The site on the abortive infection protein-like C-terminal domain-containing protein of Tsukamurella pseudospumae posed a problem of mixed chemistry: a binder had to cover hydrophobic side chains on helices and loops while accommodating their polar and acidic neighbours. All structures and binding effects described here were computed, not measured.

Target sequence: MLSRGNSAYRVRTDGTGLEFRTSPEAIRQFEATVDNAKDSVAGHLVEAWNAAYAIAPDPGKSVSESVKAIEAAYEQLISPKNALQTLGTMIRDITAGPQKWTFVLNDHTDADGVAMVVAMMNQVWKNQQRHATGPNPRTETVEEAQCALHLAGTLVQFASSGAFVKTQ

Starting 82-residue minibinder: RRERDRARNELLIRIFRRFITFFQAMPETYPGNDNTPVFAPFLKQLAKLRGFSRKNPGKPKTFGDLYELFPEVLRKLEREAQ

Backbone model:
């Protein structure tokens, strides 16, 4: 339904190669996430999507851009003074003090929603660490890239919507 | 107070729509069907959510299982936001 202007460079919907690999609702939700994200995050999400859903996919690029999107979305929230933040250090920082964070699904006594967010982050991070770093990387599968992409889009939406915030 | 509840319900609706879309978009094979650790905390939060039914006797193990739960929860939240 959204206006044509809010997807001018991002996801092509004219039927040339991307639109038929996932549902129309998934495309709309991804575009909404991109439109609501700050520019650096949006750029990484678009690159991740295009790499995952191209006719000739680049799964390694897609996972890398997905990680960068999450890092950009959470950098001011988790450790804004740490120029060396990675998704891995963010997971560590959240886990070290889960009471510092609030997710909209938490109950009053538990950080179960925060634990879910960490588990989602860790699925993306473990995927990249197994295959993208070190001396013997292997190529991610397209399925790994698509899952990482949709995890990243969801995590970005949590940050941009205020569903995940610092309690203090 | 009614405005605060409405704003929270709108956020929850956006989050559950995102999860429905997420599960619809997930490849059937990623990461093989062993996604339980990622989604176990989410399933626990779903069970605590006001108005969520616990009529499913087993824990969901596939994206199809999770996909079947969300429309009921989403419809209930949308009614409460009216």
């Amino acid at each position: 339904m959204l206006s044509r202007g809010n997807s001018a460079y991002r996801v092509r919907t004219d039927g040339t190669g991307l639109e038929f690999r996932t549902s129309p609702e998934a495309i709309r939700q991804f575009e909404a996430t991109v439109d609501n994200a700050k520019d650096s995050v949006a750029g990484h999400l678009v690159e991740a999507w295009n790499a995952a859903y191209a006719i000739a996919p680049d799964p390694g690029k897609s996972v890398s851009e997905s990680v960068k999107a999450i890092e950009a979305a959470y950098e001011q929230l988790i450790s804004p003074k740490n120029a060396l933040q990675t998704l891995g250090t963010m997971i560590r920082d959240i886990t070290a003090g889960p009471q510092k964070w609030t997710f909209v699904l938490n109950d009053h006594t538990d950080a179960d929603g925060v634990a879910m967010v960490v588990a989602m982050m860790n699925q993306v991070w473990k995927n990249q660490q197994r295959h993208a770093t070190g001396p013997n990387p292997r190529t991610e599968t397209v399925e790994e890239a698509q899952c990482a992409l949709h995890l990243a889009g969801t995590l970005v939406q949590f940050a941009s919507s205020g569903a995940f915030v610092k309690t203090q | 107070r009614r405005e605060r509840d409405r704003a929270r319900n709108e956020l929850l609706i956006r989050i559950f729509r995102r999860f429905i879309t997420f599960f619809q978009a997930m490849p059937e094979t990623y990461p093989g069907n062993d996604n339980t650790p990622v989604f176990a905390p989410f399933l626990k939060q779903l069970a605590k959510l006001r108005g969520f039914s616990r009529k499913n006797p087993g824990k969901p193990k596939t994206f199809g299982d999770l996909y079947e739960l969300f429309p009921e929860v989403l419809r209930k939240l949308e009614r409460e936001a009216q």

The first variant changed binder Gln24 to His, Met26 to Leu, Pro27 to Asp and Pro41 to Leu. Gln24 had grazed the target, Met26 and Pro27 had met its Cys147, and Pro41 its Ala115 and Met116. The substitutions left a weaker predicted binder. No reliable pose emerged to show why.

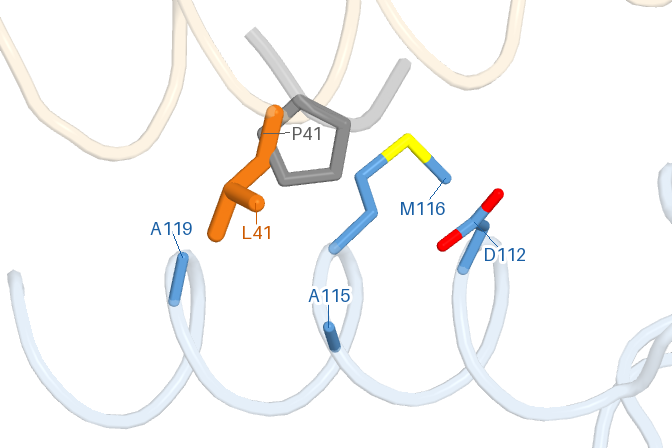
Binder Pro41 to Leu is shown near target Ala115 and Met116, with the old side chain gray, the new orange and target residues blue. Each close-up shows one of several predicted models, with close polar atoms joined by dashes; the text counts only contacts that most of the models share.

Next came Gln24 to Leu, Pro41 to Asp and Phe42 to Tyr. In the binder's second helix, Phe42 had covered target Leu105 and Met116. The set pushed predicted binding downward. Placement was uncertain, but added polarity may have suited this hydrophobic patch poorly.

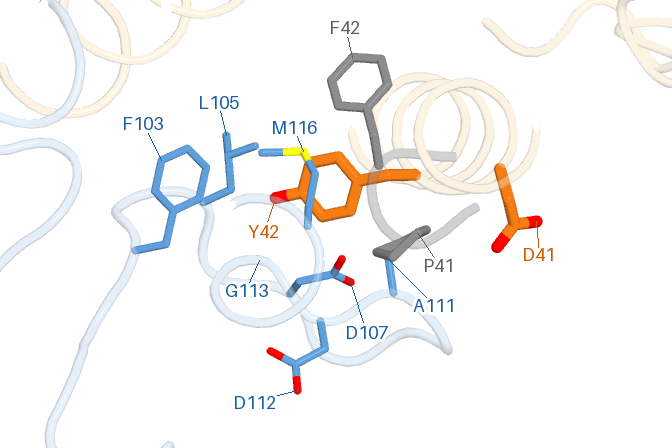
Phe42 to Tyr and Pro41 to Asp appear near target Leu105, Asp112 and Met116.

Arg18 to Ala shortened a first-helix side chain that had rested on target Thr154 and Gln157. This variant was expected to bind less tightly than the start. It had no dependable pose, suggesting that arginine helped anchor the helix.

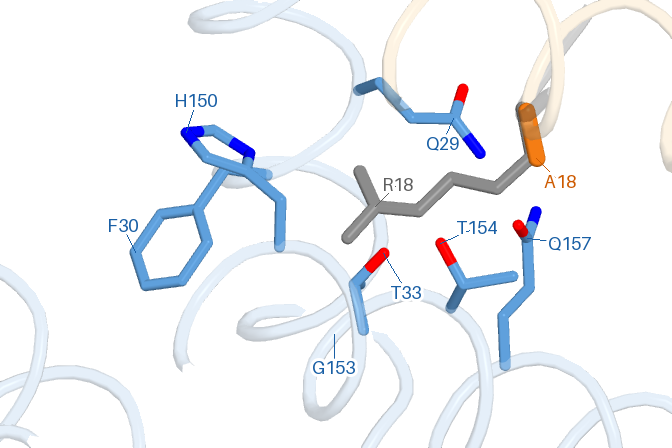
Arg18 to Ala appears near target Thr154 and Gln157.

Gln24 to Tyr, Pro27 to Phe and Lys48 to Tyr came together, the lysine having formed a salt bridge with target Asp107. Afterward, the modelled binder held on more loosely than the start. Losing that charge pair may have contributed, though the pose was unresolved.

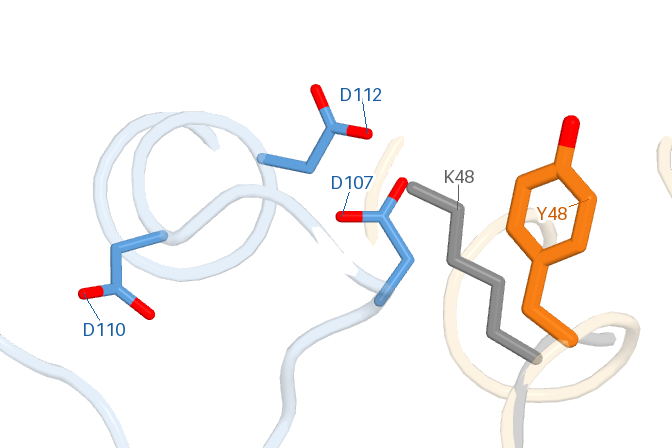
Lys48 to Tyr appears near target Asp107, Asp110 and Asp112.

Ile15 to Thr, Phe22 to Thr and Phe42 to Met replaced residues lying against target Val104 and Phe158, His150 and Leu151, and Leu105 and Met116, respectively. The computed outcome was positive for binding, and all three were carried forward. Thr15 reached target Phe103 and Leu105, Thr22 hydrogen-bonded to target Thr154, and Met42 kept its predecessor's partners. Smaller side chains may have let the first helix settle closer, since Arg18 also bonded to the backbone of target Gly153.

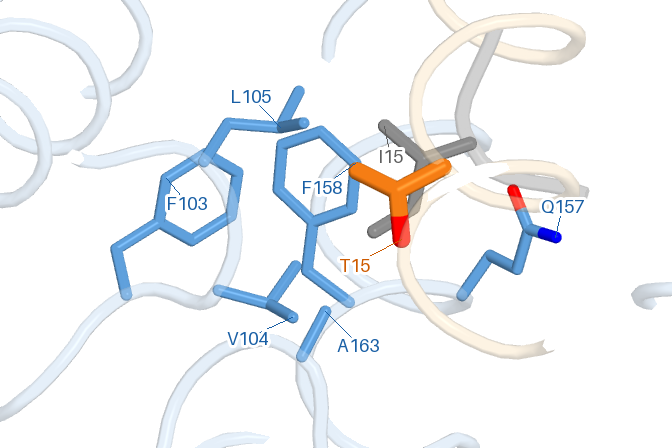
Ile15 to Thr appears near target Phe103, Val104, Leu105 and Phe158.

Thr21 to His altered a contact with target Glu25, Ala26 and Gln29. It left a predicted binder about as good as the best design so far, and was not kept. Histidine still met Glu25 and Gln29, which perhaps sufficed at this polar edge.

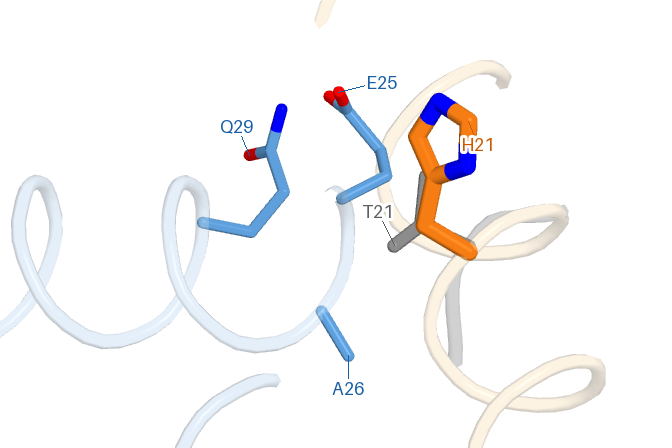
Thr21 to His appears near target Glu25, Ala26 and Gln29.

Thr29 to Ile changed a binder loop residue that had only brushed target Glu143. It pushed predicted binding upward and was retained. The binder shifted, with Ile29 against target Glu143, Gln146 and His150, and Arg18 hydrogen-bonded to target Thr154. The extra nonpolar surface probably seated the loop better.

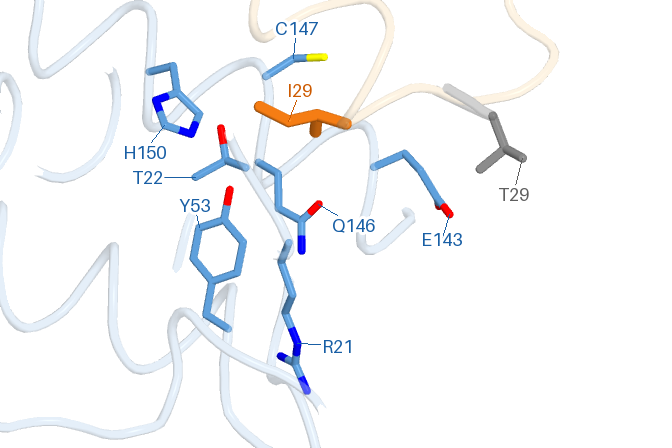
Thr29 to Ile appears near target Glu143, Gln146 and His150, with the old binder overlaid on the new pose.

Thr15 to Met was paired with Pro31 to His. Thr15 had nestled among target residues including Val104, Phe158 and Ala163, while Pro31 had no lasting partner. The variant was expected to bind less tightly than the best design so far. Met15 lost Ala163, His31 gained nothing, and Arg18 lost a hydrogen bond to target Thr33, so methionine may have crowded the helix.

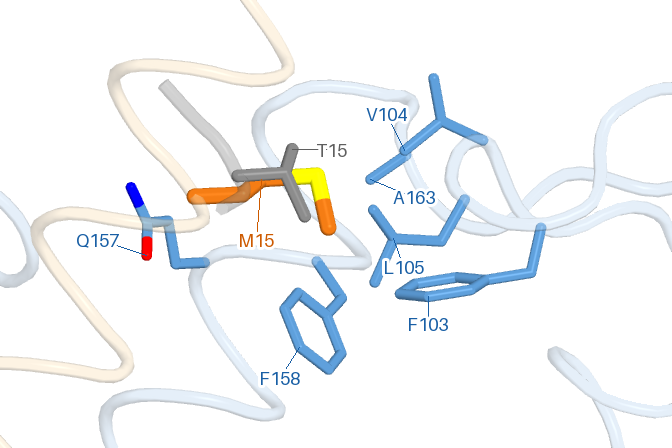
Thr15 to Met appears near target Val104, Phe158 and Ala163.

Thr15 to Ala came with Met26 to Thr and Gln45 to Asn. Met26 had touched target Cys147 and Leu151, and Gln45 target Ala115, Met116 and Ala119. The modelled binder then held on far more loosely than the best design so far. It lacked a trustworthy pose, possibly because shortening three side chains removed too much packing.

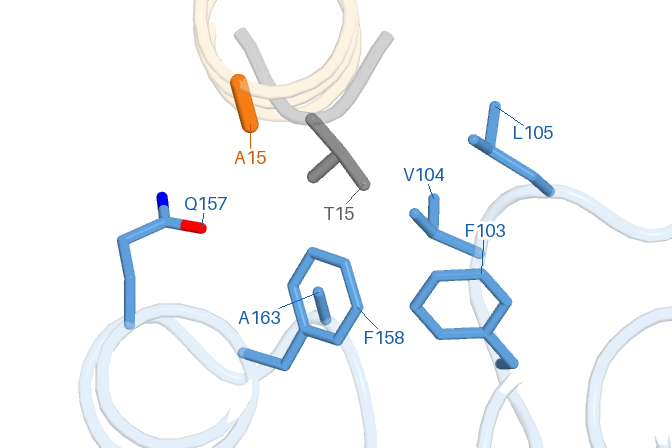
Thr15 to Ala appears near target Val104 and Phe158, overlaid on the earlier pose.

Leu11 to Arg, Arg18 to Ala and Tyr30 to Ser followed. Leu11 had covered target Val104 and Ala163, Arg18 had bonded to target Thr33, Gly153 and Thr154, and Tyr30 had met target Glu143 and Cys147. The computed effect on binding was negative. No pose was convincing, as with Arg18 to Ala alone, although any of the three could have contributed.

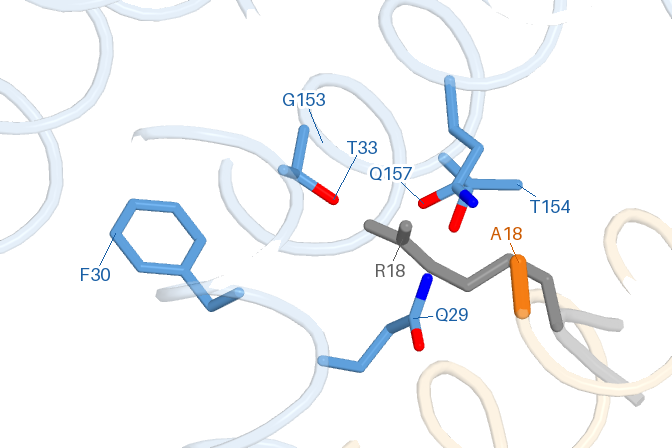
Arg18 to Ala appears near target Thr33, Gly153 and Thr154.

Leu12 to His, Arg18 to Lys and Phe39 to Met altered, respectively, contacts with target Val104 and Leu105, the arginine's bonding network, and a contact with target Cys147. They left a weaker predicted binder. His12 kept only Leu105, Met39 disengaged, and Lys18 packed without hydrogen bonds. A single amine probably could not replace arginine's branched set of donors.

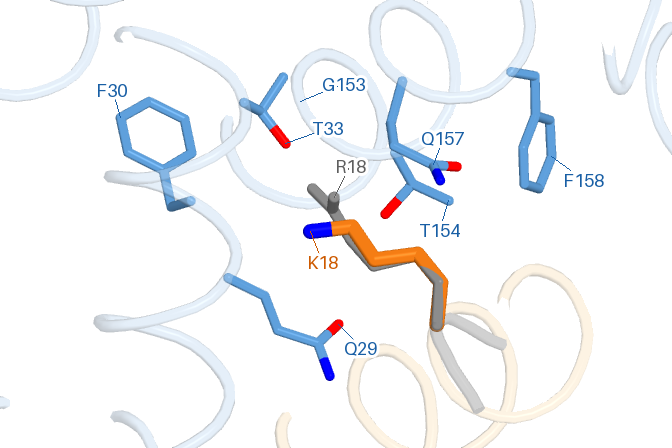
Arg18 to Lys appears near target Gln29, Thr33 and Thr154.

Another variant combined Arg8 to Glu, Leu12 to Val, Glu28 to Leu and Val38 to Ile. Arg8 had by then no steady partner, Leu12 lay on target Val104 and Leu105, Glu28 bonded to the backbone of target Ser23, and Val38 skimmed target Gln123. Predicted binding rose sharply, and all four were kept. Leu28 lay against target Glu143, Glu144 and Cys147, while Glu8 grazed Val104, Val12 kept Leu105, and the Ile38 backbone bonded to Gln123. Removing an acid near two target glutamates plausibly helped, but that substitution was not isolated.

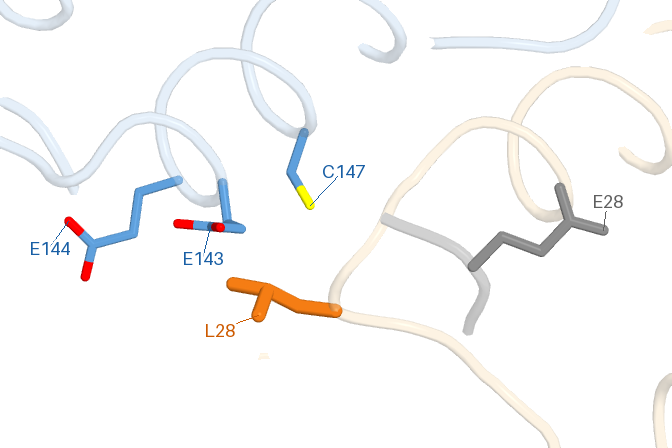
Glu28 to Leu appears near target Glu143, Glu144 and Cys147, with the old binder overlaid on the new pose.

Pro41 to Met replaced a residue now in only faint contact with target Ala119. The variant was expected to bind far less tightly than the best design so far. Met41 gained target Ala115, Met116 and Ala119, but Leu28 lost target Glu144 and Cys147. Proline may have mattered for the second helix's shape, since its leucine and aspartate variants had also fared worse.

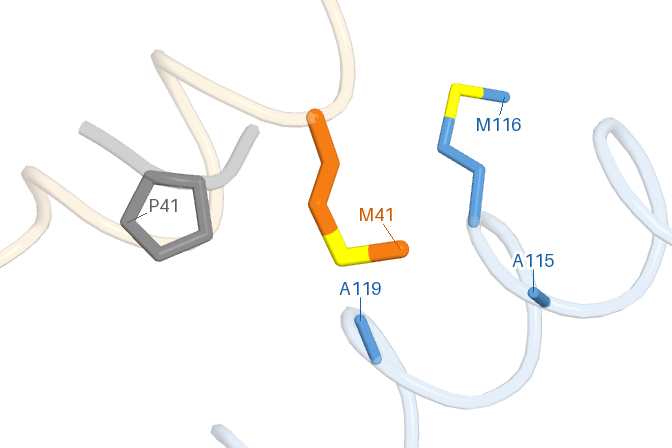
Pro41 to Met appears near target Ala115, Met116 and Ala119, with the old binder overlaid on the new pose.

Glu8 to Arg, Thr22 to Asp, Phe23 to Asn and Ala25 to Val were tried together. Glu8 and Phe23 had scarcely reached the target, whereas Thr22 and Ala25 met its His150, and Thr22 bonded to its Thr154. The binder's predicted hold became much looser. With no credible pose, a buried charge or crowding remained only possible explanations.

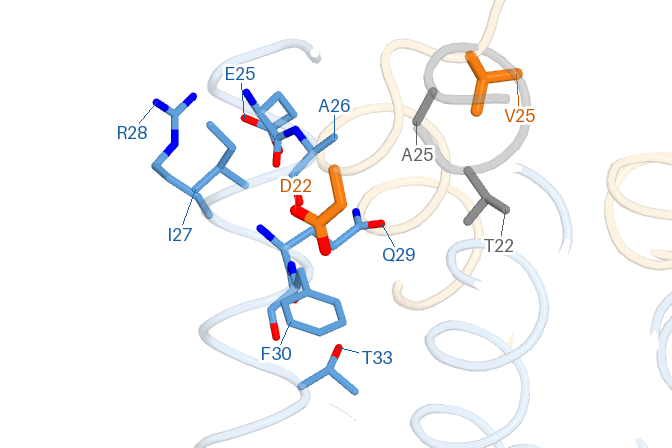
Ala25 to Val and Thr22 to Asp appear near target Ala26, Gln29 and Phe30, overlaid on the earlier pose.

Phe19 to Leu and Leu28 to Val trimmed two hydrophobic residues. Phe19 had touched target Phe103, Leu105, Met116, Met120 and Phe158, and Leu28 the patch around target Glu143. The computed outcome was positive, and both were carried forward. Leu19 kept just Met120 and Phe158, and Val28 hardly reached Glu143. Less bulk may have helped their neighbours settle, as Thr22 gained target Leu151 and Ile29 gained target Glu143 and Glu144.

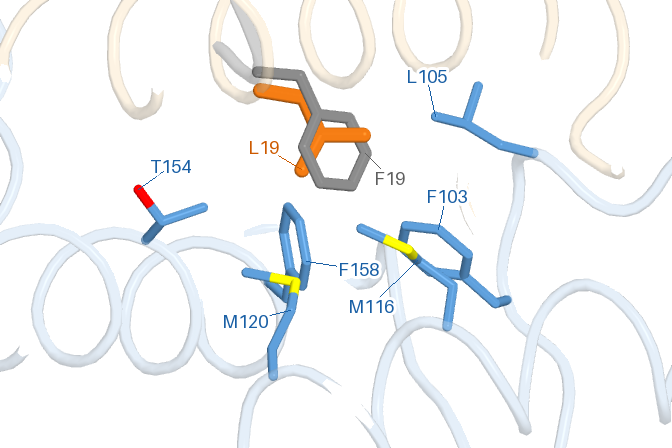
Phe19 to Leu appears near target Met116, Met120 and Phe158.

Leu11 to Val, Arg18 to Lys, Gln45 to Arg and Phe52 to Tyr came next. The first three had engaged the target around Val104, Thr154 and Met116, respectively, while Phe52 stood clear. They left a much weaker predicted binder. In a shifted pose, Val11 kept its partners, Tyr52 stayed clear, and Arg45 moved to target Leu105 and Asn106. Lys18 again made no hydrogen bonds, a likely part of the loss.

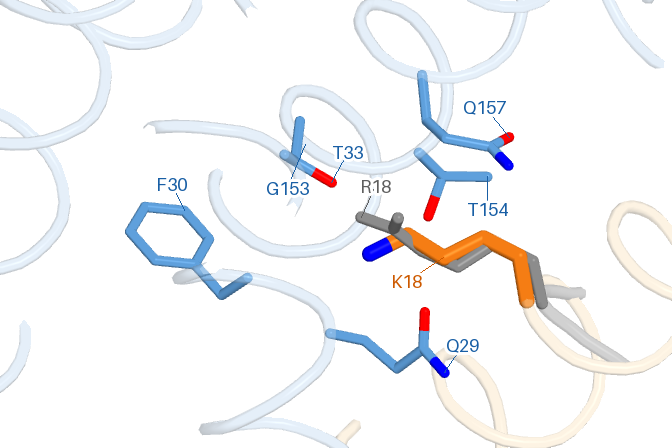
Arg18 to Lys appears near target Gln29, Thr33, Gly153 and Thr154.

Leu11 to Thr, Thr21 to Lys, Phe23 to Tyr and Ala25 to Glu changed residues touching target Val104, Glu25, Met116 and His150, respectively. They pushed predicted binding steeply downward. The binder could not be placed reliably, perhaps because several nonpolar contacts turned polar at once.

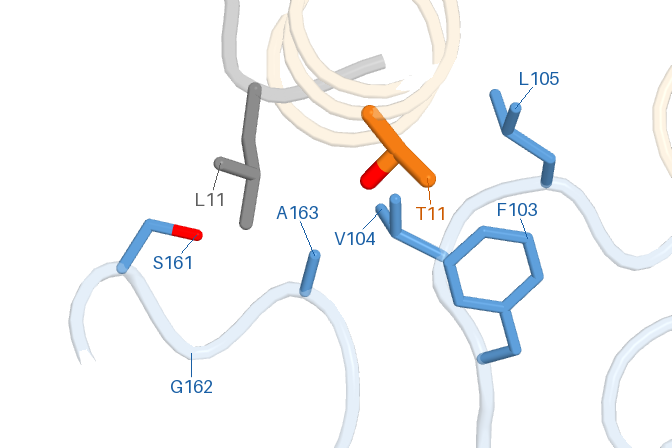
Leu11 to Thr appears near target Val104 and Ala163, overlaid on the earlier pose.

The best design overall carried Arg8 to Glu, Leu12 to Val, Ile15 to Thr, Phe19 to Leu, Phe22 to Thr, Glu28 to Val, Thr29 to Ile, Val38 to Ile and Phe42 to Met. It was predicted to bind far better than the start, with a confidently modelled interface.

Final sequence: RRERDRAENELVIRTFRRLITTFQAMPVIYPGNDNTPIFAPMLKQLAKLRGFSRKNPGKPKTFGDLYELFPEVLRKLEREAQ

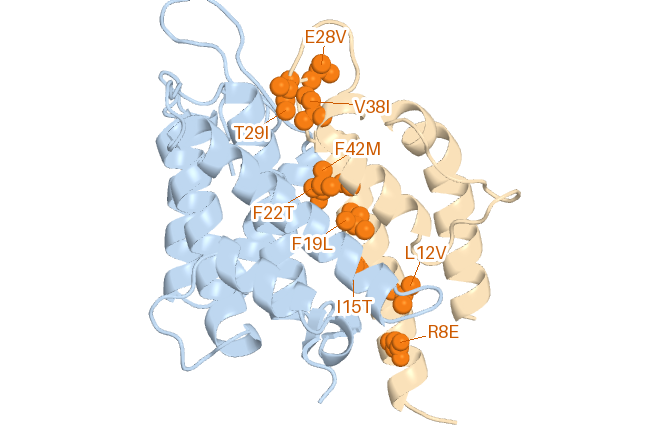
The final complex shows the target in pale blue and the binder in pale orange, with substituted side chains as orange spheres.

The predictions favored a first helix anchored by Arg18, hydrogen-bonded to target Gln29, Thr33, Thr154 and the Gly153 backbone. Around it they favored modest side chains: Leu11, Val12, Thr15 and Leu19 over the target's hydrophobic Val104, Leu105 and Phe158, and Thr22 bonded to its Thr154. Nonpolar Met26, Pro27 and Ile29 covered target Cys147, while Met42 and Gln45 met the target helix bearing Ala119. Single substitutions supported Arg18, Ile29 and Pro41; the other preferences rested on combined changes. The predictions argued against replacing Arg18 or Pro41, against exchanging Thr15 for alanine or methionine, and against charge at binder positions 11, 22 or 25. Extra contacts at one position did not by themselves mean better predicted binding.